The target is a WYL domain-containing protein from Planctomycetota, possibly a single domain of it: MTTLTLDPVNSTTPAMVTSPRRRKAPTPQQMLRIAMLDSDQWAVELDYADSKGKRTRRTVSPIRFSTPDRFLGLCLCREQPRQFYLDRCSNIRIVRSDDIIMPVAMVQLDD

The starting binder is a nanobody (VHH): EVQLVESGGGLVQTGGSLRLSCTASGSIFRFILMGWYRQVPGTQYELVAGILSSGITEYEDSVKGRFTISRDNAKNTLYLQMNSLKPEDTGMYYCAGLDPETQENSWGQGTQVTVSS

Residues are numbered sequentially along each chain, without an antibody numbering scheme. The site includes a basic target loop running from R22 to P26, a helical stretch from Q30 to L37, the loop residues D38 and Q41, and the strand residues W42, R93, I94 and R96. The nanobody meets it with all three CDR loops and part of its framework.

Every structure here is a prediction, and every binding outcome is computed from those structures rather than measured. Each candidate changes the baseline, the best design so far, and is compared with it. Changes always name binder residues.

## Candidate 1: positions 53, 103 and 105

The S53->T, Q103->N, N105->D variant is predicted to bind far less avidly than the baseline. Originally, S53 in CDR2 hydrogen-bonds to target D38 and W42. In CDR3, Q103 lies against target R93 and I94, and N105 pairs backbones with target K24. Even these conservative changes leave no reliable pose to inspect.

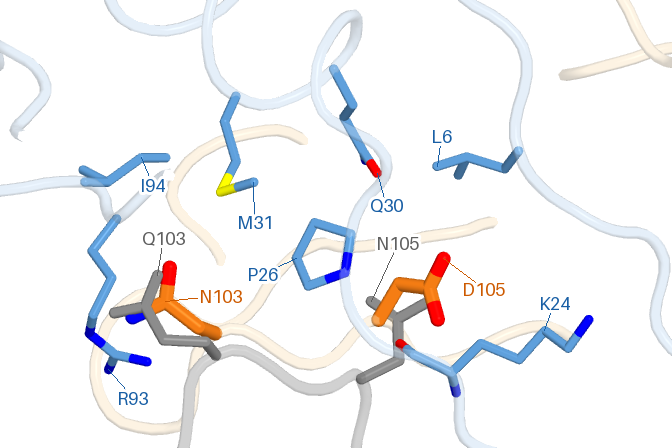
Q103->N and N105->D near target K24, R93 and I94, with old side chains gray, new ones orange and target residues blue. These views use one predicted model apiece and draw its polar contacts as dashes; the discussion ignores those that don't recur across predictions.

## Candidate 2: positions 31 and 53

With F31->H and S53->G, modelled binding is much weaker. F31 in CDR1 only grazes target W42, and histidine makes no lasting contact. Glycine removes the hydroxyl at 53 and the bonds to target D38 and W42, while neighboring L52 and S54 also lose contacts with D38. The serine may help seat the whole loop.

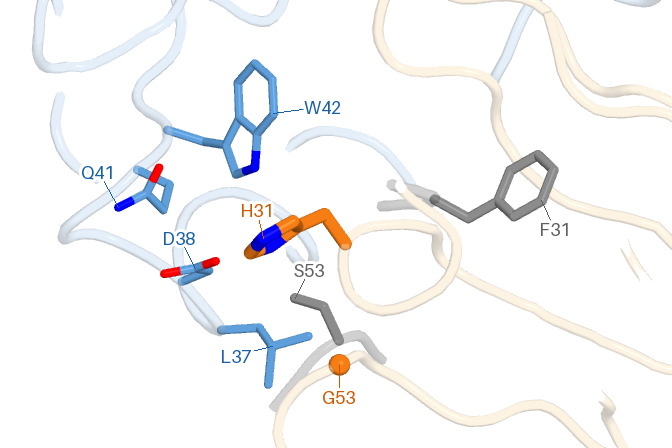
S53->G and F31->H near target D38, Q41 and W42, with the old binder laid onto the new pose.

## Candidate 3: positions 50, 52 and 53

For G50->S, L52->W and S53->E, predicted affinity declines steeply. The model cannot place this binder with confidence. Tryptophan adds bulk where L52 rests on target L4 and D38, and glutamate brings a negative charge toward that same aspartate, so crowding and repulsion are both plausible.

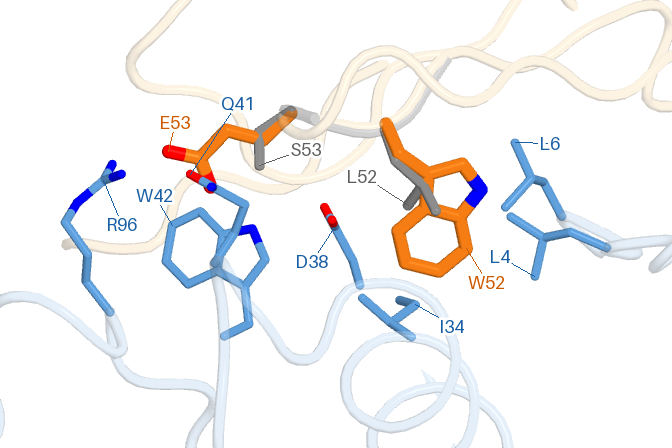
L52->W and S53->E near target L4, D38 and W42, with the variant laid onto the earlier pose.

## Candidate 4: positions 32, 53 and 54

The computed outcome of I32->F, S53->N and S54->K is a large loss, with no dependable pose. I32 in CDR1 normally sits against target W42 and I94, and both serines hydrogen-bond to target D38. All the replacements are larger, which may outweigh any attraction between lysine and D38.

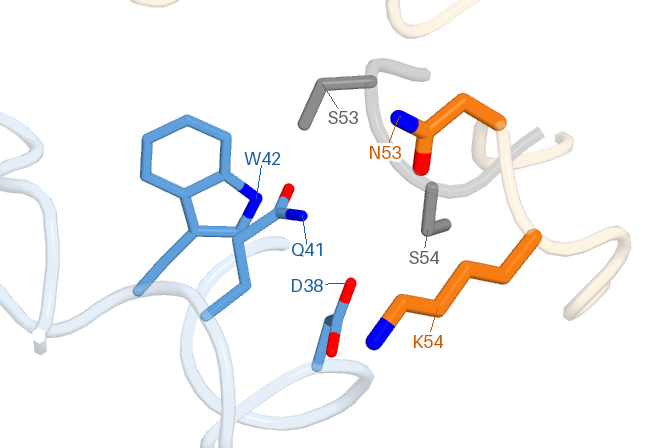
S54->K and S53->N near target D38, Q41 and W42.

## Candidate 5: positions 29, 50 and 98

Together, F29->K, G50->K and L98->F are predicted to be roughly inconsequential. In a shifted pose, F98 in CDR3 keeps leucine's contact with target P26 and also reaches M31, I34 and I94. K29 finds no stable partner, while K50 lands near the like-charged target R33. Added packing and repulsion may cancel, and the baseline stays.

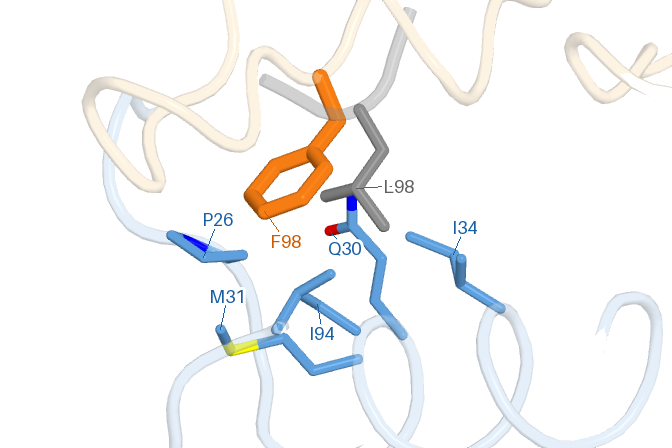
L98->F among target P26, M31, I34 and I94.

## Candidate 6: positions 54 and 102

After S54->P and T102->D, expected binding is far worse than the baseline's, and the pose is uncertain. S54 bonds to target D38 through both backbone and side chain, whereas proline has neither an amide hydrogen nor a hydroxyl. That seems the likelier cause, since T102 in CDR3 scarcely reaches target R23.

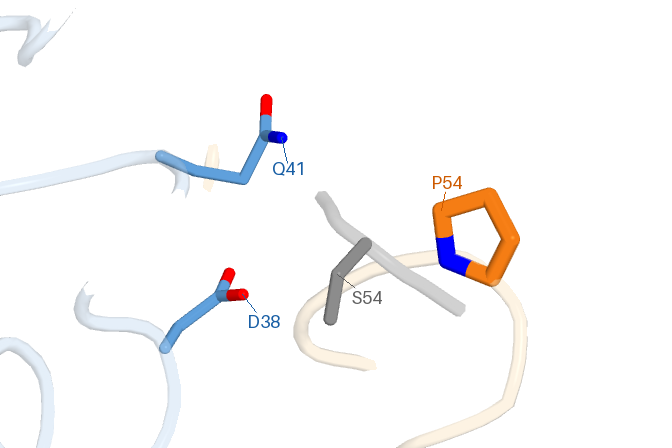
S54->P near target D38 and Q41, with the variant laid onto the earlier pose.

## Candidate 7: positions 98 and 100

The L98->V, P100->I variant is predicted to bind less avidly. Valine still touches target P26. I100 keeps proline's packing on target W42 and adds I94, but lacks its backbone hydrogen bond to R93. These modest differences do not clearly explain the decline.

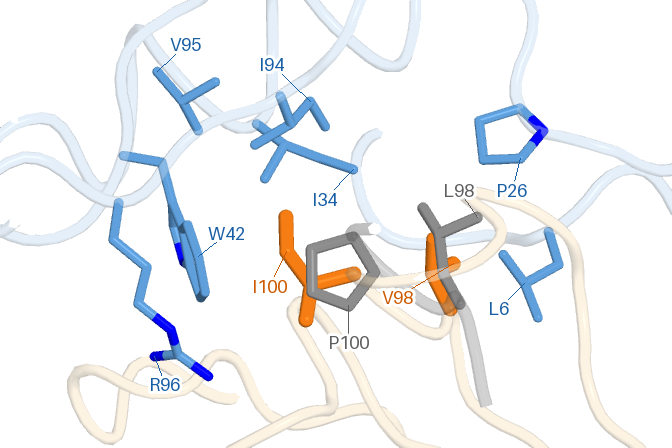
P100->I and L98->V near target P26, W42 and I94.

## Candidate 8: positions 29 and 33

With F29->S and L33->G in CDR1, modelled binding is stronger, and both changes enter the baseline. Neither new residue holds a steady contact: F29 only brushed target R96, and L33 gives up packing on target L6 and I34. Elsewhere, binder E58 gains a salt bridge to target R33, while P100 loses its bond to R93. Removing bulk may let the binder settle better, so the benefit appears indirect.

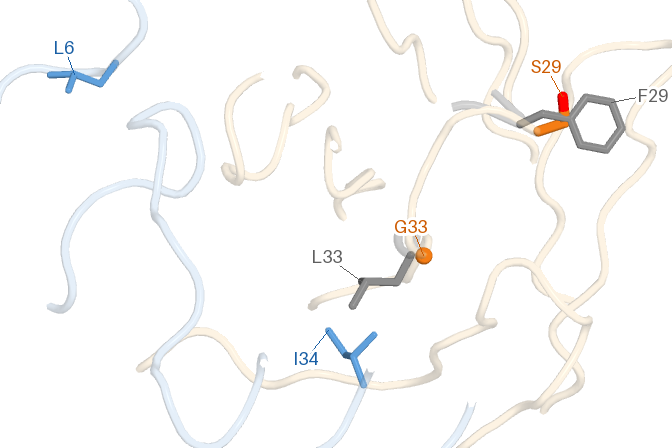
L33->G and F29->S, with target L6 and I34.

## Candidate 9: positions 32 and 101

For I32->T and E101->V, predicted affinity drops sharply, and no convincing pose emerges. E101 in CDR3 is by now only marginally in touch with target R93. Threonine, however, puts a hydroxyl where isoleucine meets target W42 and I94, probably a poor match for that nonpolar patch.

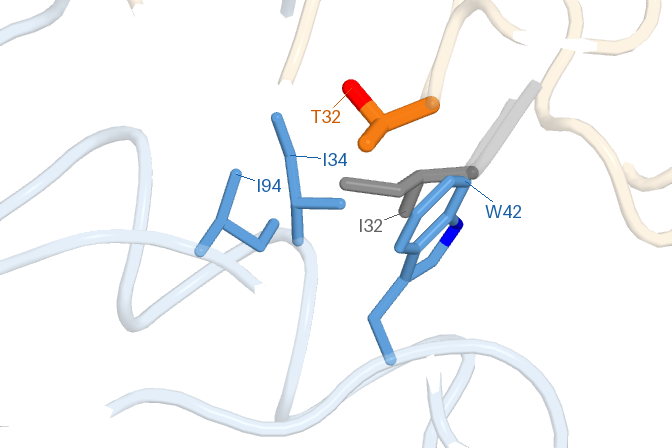
I32->T near target I34, W42 and I94.

## Candidate 10: positions 52 and 104

The computed result of L52->F and E104->D is a heavy loss. F52 retains leucine's contacts with target I34, L37 and D38 and adds L4, but the pose moves and binder S53 loses a backbone bond to D38. In CDR3, the shorter D104 only skims target R23, K24 and A25, which glutamate lay against. Extra contact at one position need not improve the whole fit.

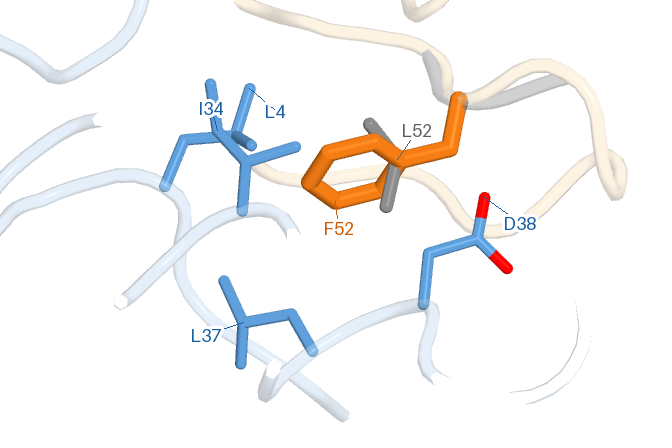
L52->F near target L4, I34, L37 and D38, with the old binder laid onto the new pose.

## Candidate 11: positions 32, 58 and 98

The combination I32->L, E58->W and L98->R is predicted to be strongly detrimental. The binder's placement is unresolved, leaving only the old contacts as a guide. Tryptophan cannot keep CDR2's salt bridge to target R33, arginine brings charge to the nonpolar contact with P26, and leucine reshapes the side chain facing W42 and I94.

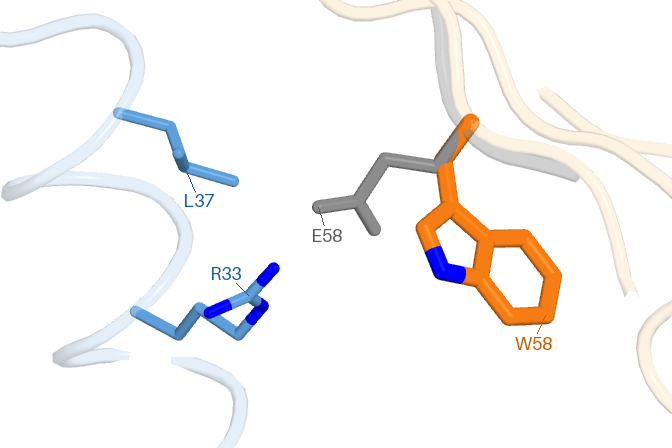
E58->W near target R33 and L37, with the variant laid onto the earlier pose.

## Candidate 12: positions 56 and 103

After I56->L and Q103->E, expected binding is much worse. Position 56 in CDR2 stays at the fringe of target L37. Q103 lies on target R93 and I94 and hydrogen-bonds to the I94 backbone, whereas E103 pairs backbones with A25 in a shifted pose. Glutamate's side chain cannot donate a hydrogen bond, which may explain the move. The binder also loses its S53 bond to target D38 and its E58 bridge to R33.

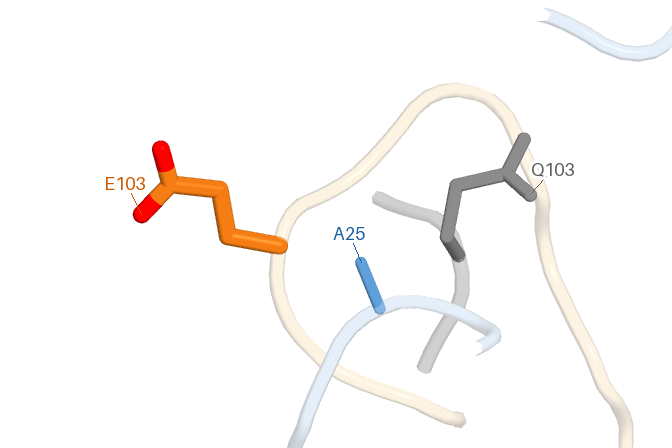
Q103->E with target A25, and the old binder laid onto the new pose.

## Candidate 13: positions 58, 102 and 104

The E58->D, T102->D, E104->L variant is predicted to bind more avidly and becomes the baseline. D58 keeps the salt bridge to target R33 and adds packing on L37. D102 turns a glancing contact with target R23 into a salt bridge, while L104 lies along R23, K24 and A25 as glutamate did. The pose adjusts, and binder N105 gains a hydrogen bond to target Q30. Acids facing arginines make chemical sense, but no change earns the credit alone.

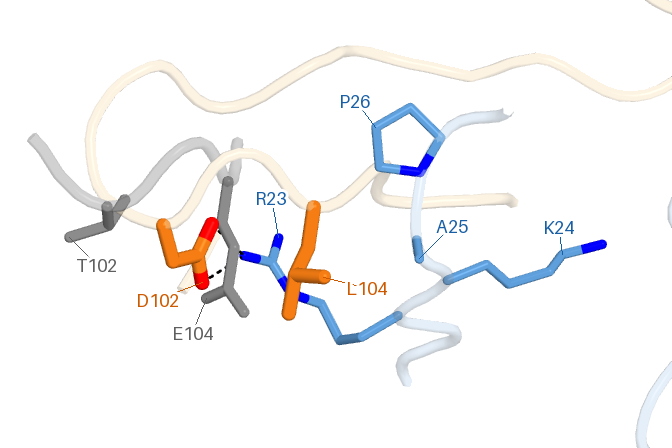
E104->L and T102->D beside target R23, K24, A25 and P26.

## Candidate 14: positions 33 and 100

With G33->Q and P100->E, modelled binding is stronger, and both changes are carried forward. Neither old residue has a steady contact in the outgoing baseline. Q33 now hydrogen-bonds to target Q30 and rests on I34, while E100 rests on target W42 and forms a salt bridge with R96. Both seem to suit this mixed surface, offering a carbon stem for packing and a polar tip.

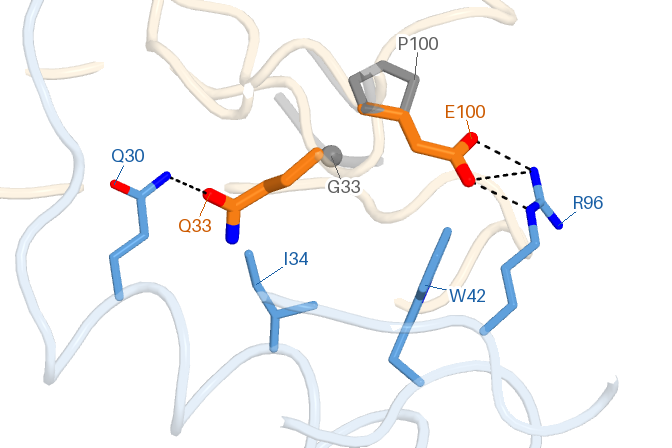
G33->Q and P100->E with target Q30, I34, W42 and R96.

## Candidate 15: positions 32, 103 and 105

For I32->Y, Q103->Y and N105->Y, predicted affinity falls far below the baseline, with no trustworthy pose. All three old residues are well engaged: I32 with target I34, W42 and I94, Q103 with R93 and I94, and N105 with K24 and Q30. There may be no room for the rings.

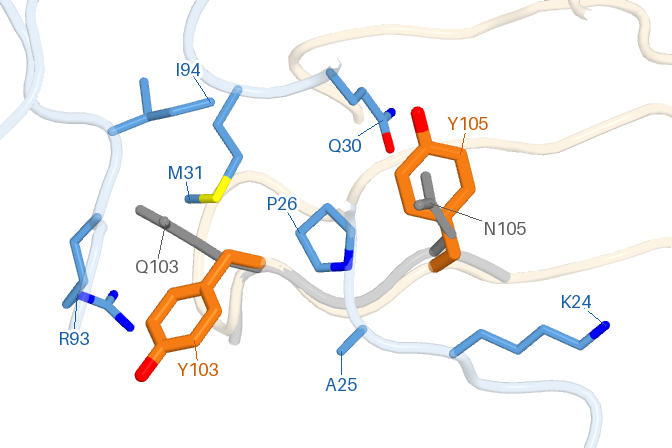
N105->Y and Q103->Y near target K24, Q30, R93 and I94, with the variant laid onto the earlier pose.

## Candidate 16: positions 104 and 105

The computed outcome of L104->I and N105->D is essentially no change, so the baseline stays. Although the pose shifts, I104 still touches target R23, trading A25 for K24, and D105 preserves the bonds to K24 and Q30. This tolerance suggests that N105->D was not the main problem in candidate 1.

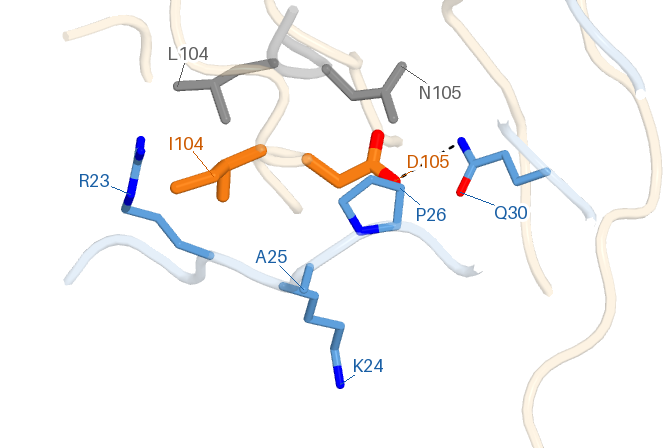
N105->D and L104->I near target R23, K24, A25 and Q30.

## Candidate 17: positions 102, 103 and 104

Together, D102->T, Q103->W and L104->P are predicted to be highly detrimental. T102 gives up the salt bridge to target R23. W103 still lies on target R93 and I94 but lacks glutamine's hydrogen bond to the I94 backbone. P104 keeps R23, loses A25 and may constrain the loop.

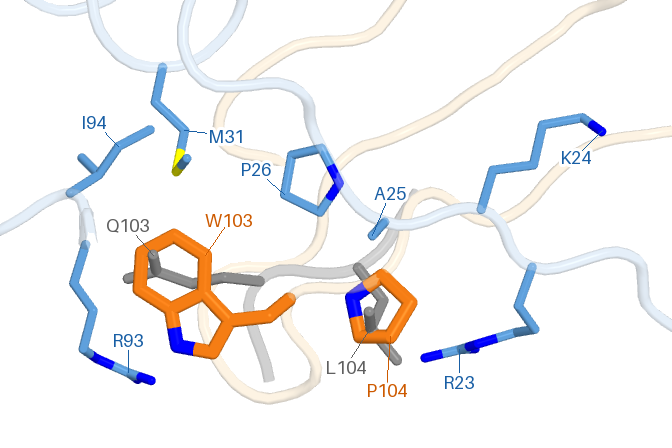
Q103->W and L104->P near target R23, A25, R93 and I94.

## Candidate 18: positions 102 and 104

After D102->T and L104->E, expected binding is about level with the baseline, which is retained. Both positions revert to their starting residues, losing the bridge to target R23 and the packing on R23 and A25. Binder S106, W107 and Q109 also lose contacts with this loop. The contacts do not explain the tie, but it suggests that D102 and L104 are dispensable, and that the changes at 103 or 104 drove candidate 17's loss.

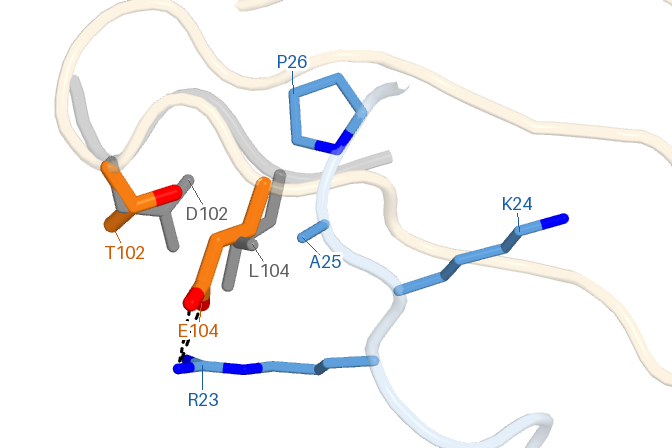
L104->E and D102->T beside target R23, K24, A25 and P26.

## Candidate 19: positions 32, 53 and 105

The I32->L, S53->A, N105->P variant is predicted to bind far less avidly. In a shifted pose, L32 keeps target W42 and I94 but misses I34. A53 loses the hydrogen bond that serine makes in this baseline, to target Q41. P105 bonds to target R23 through its backbone and touches K24, but gives up asparagine's bonds to K24 and Q30.

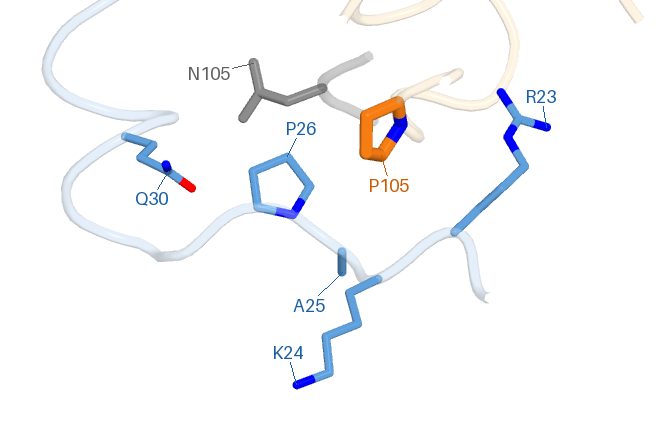
N105->P near target R23, K24 and Q30.

## What the predictions favor

The best design overall is candidate 14: EVQLVESGGGLVQTGGSLRLSCTASGSISRFIQMGWYRQVPGTQYELVAGILSSGITDYEDSVKGRFTISRDNAKNTLYLQMNSLKPEDTGMYYCAGLDEEDQLNSWGQGTQVTVSS

It carries F29->S, L33->Q (by way of glycine), E58->D, P100->E, T102->D and E104->L. Its interface is confidently modelled, and its predicted binding is far better than that of the starting nanobody.

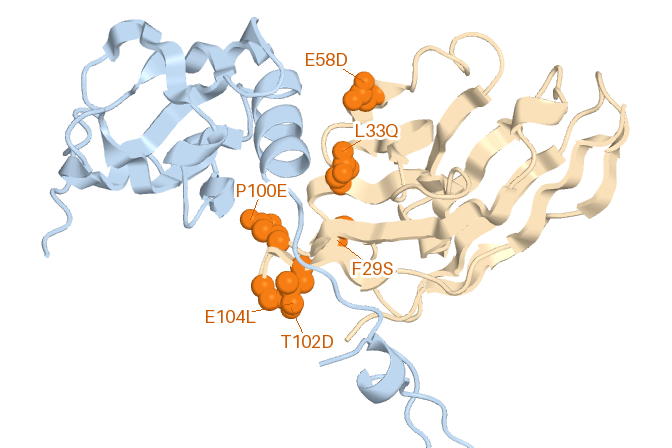
The whole final complex, with the target pale blue, the binder pale orange and side chains that differ from the start as orange spheres.

The predictions favor keeping binder I32 against the target's nonpolar I34, W42 and I94, the small hydroxyls of S53 and S54 beside target Q41 and D38, and the amide of Q103 at the I94 backbone. Every candidate altering one of these fares far worse, though always alongside other changes. Leucine at 52, against target I34, also appears preferable to an aromatic ring.

Around this core, the models favor acids at 58 and 100 facing target R33 and R96, and glutamine at 33 reaching Q30. Along the target's basic loop they are more permissive: 98 takes leucine or phenylalanine against P26, 105 takes asparagine or aspartate, and the acid at 102 and leucine at 104 appear optional as a pair. They argue against extra bulk at 32, 52 to 54 and 103, proline at 54, 104 or 105, and removing the acid that faces target R33.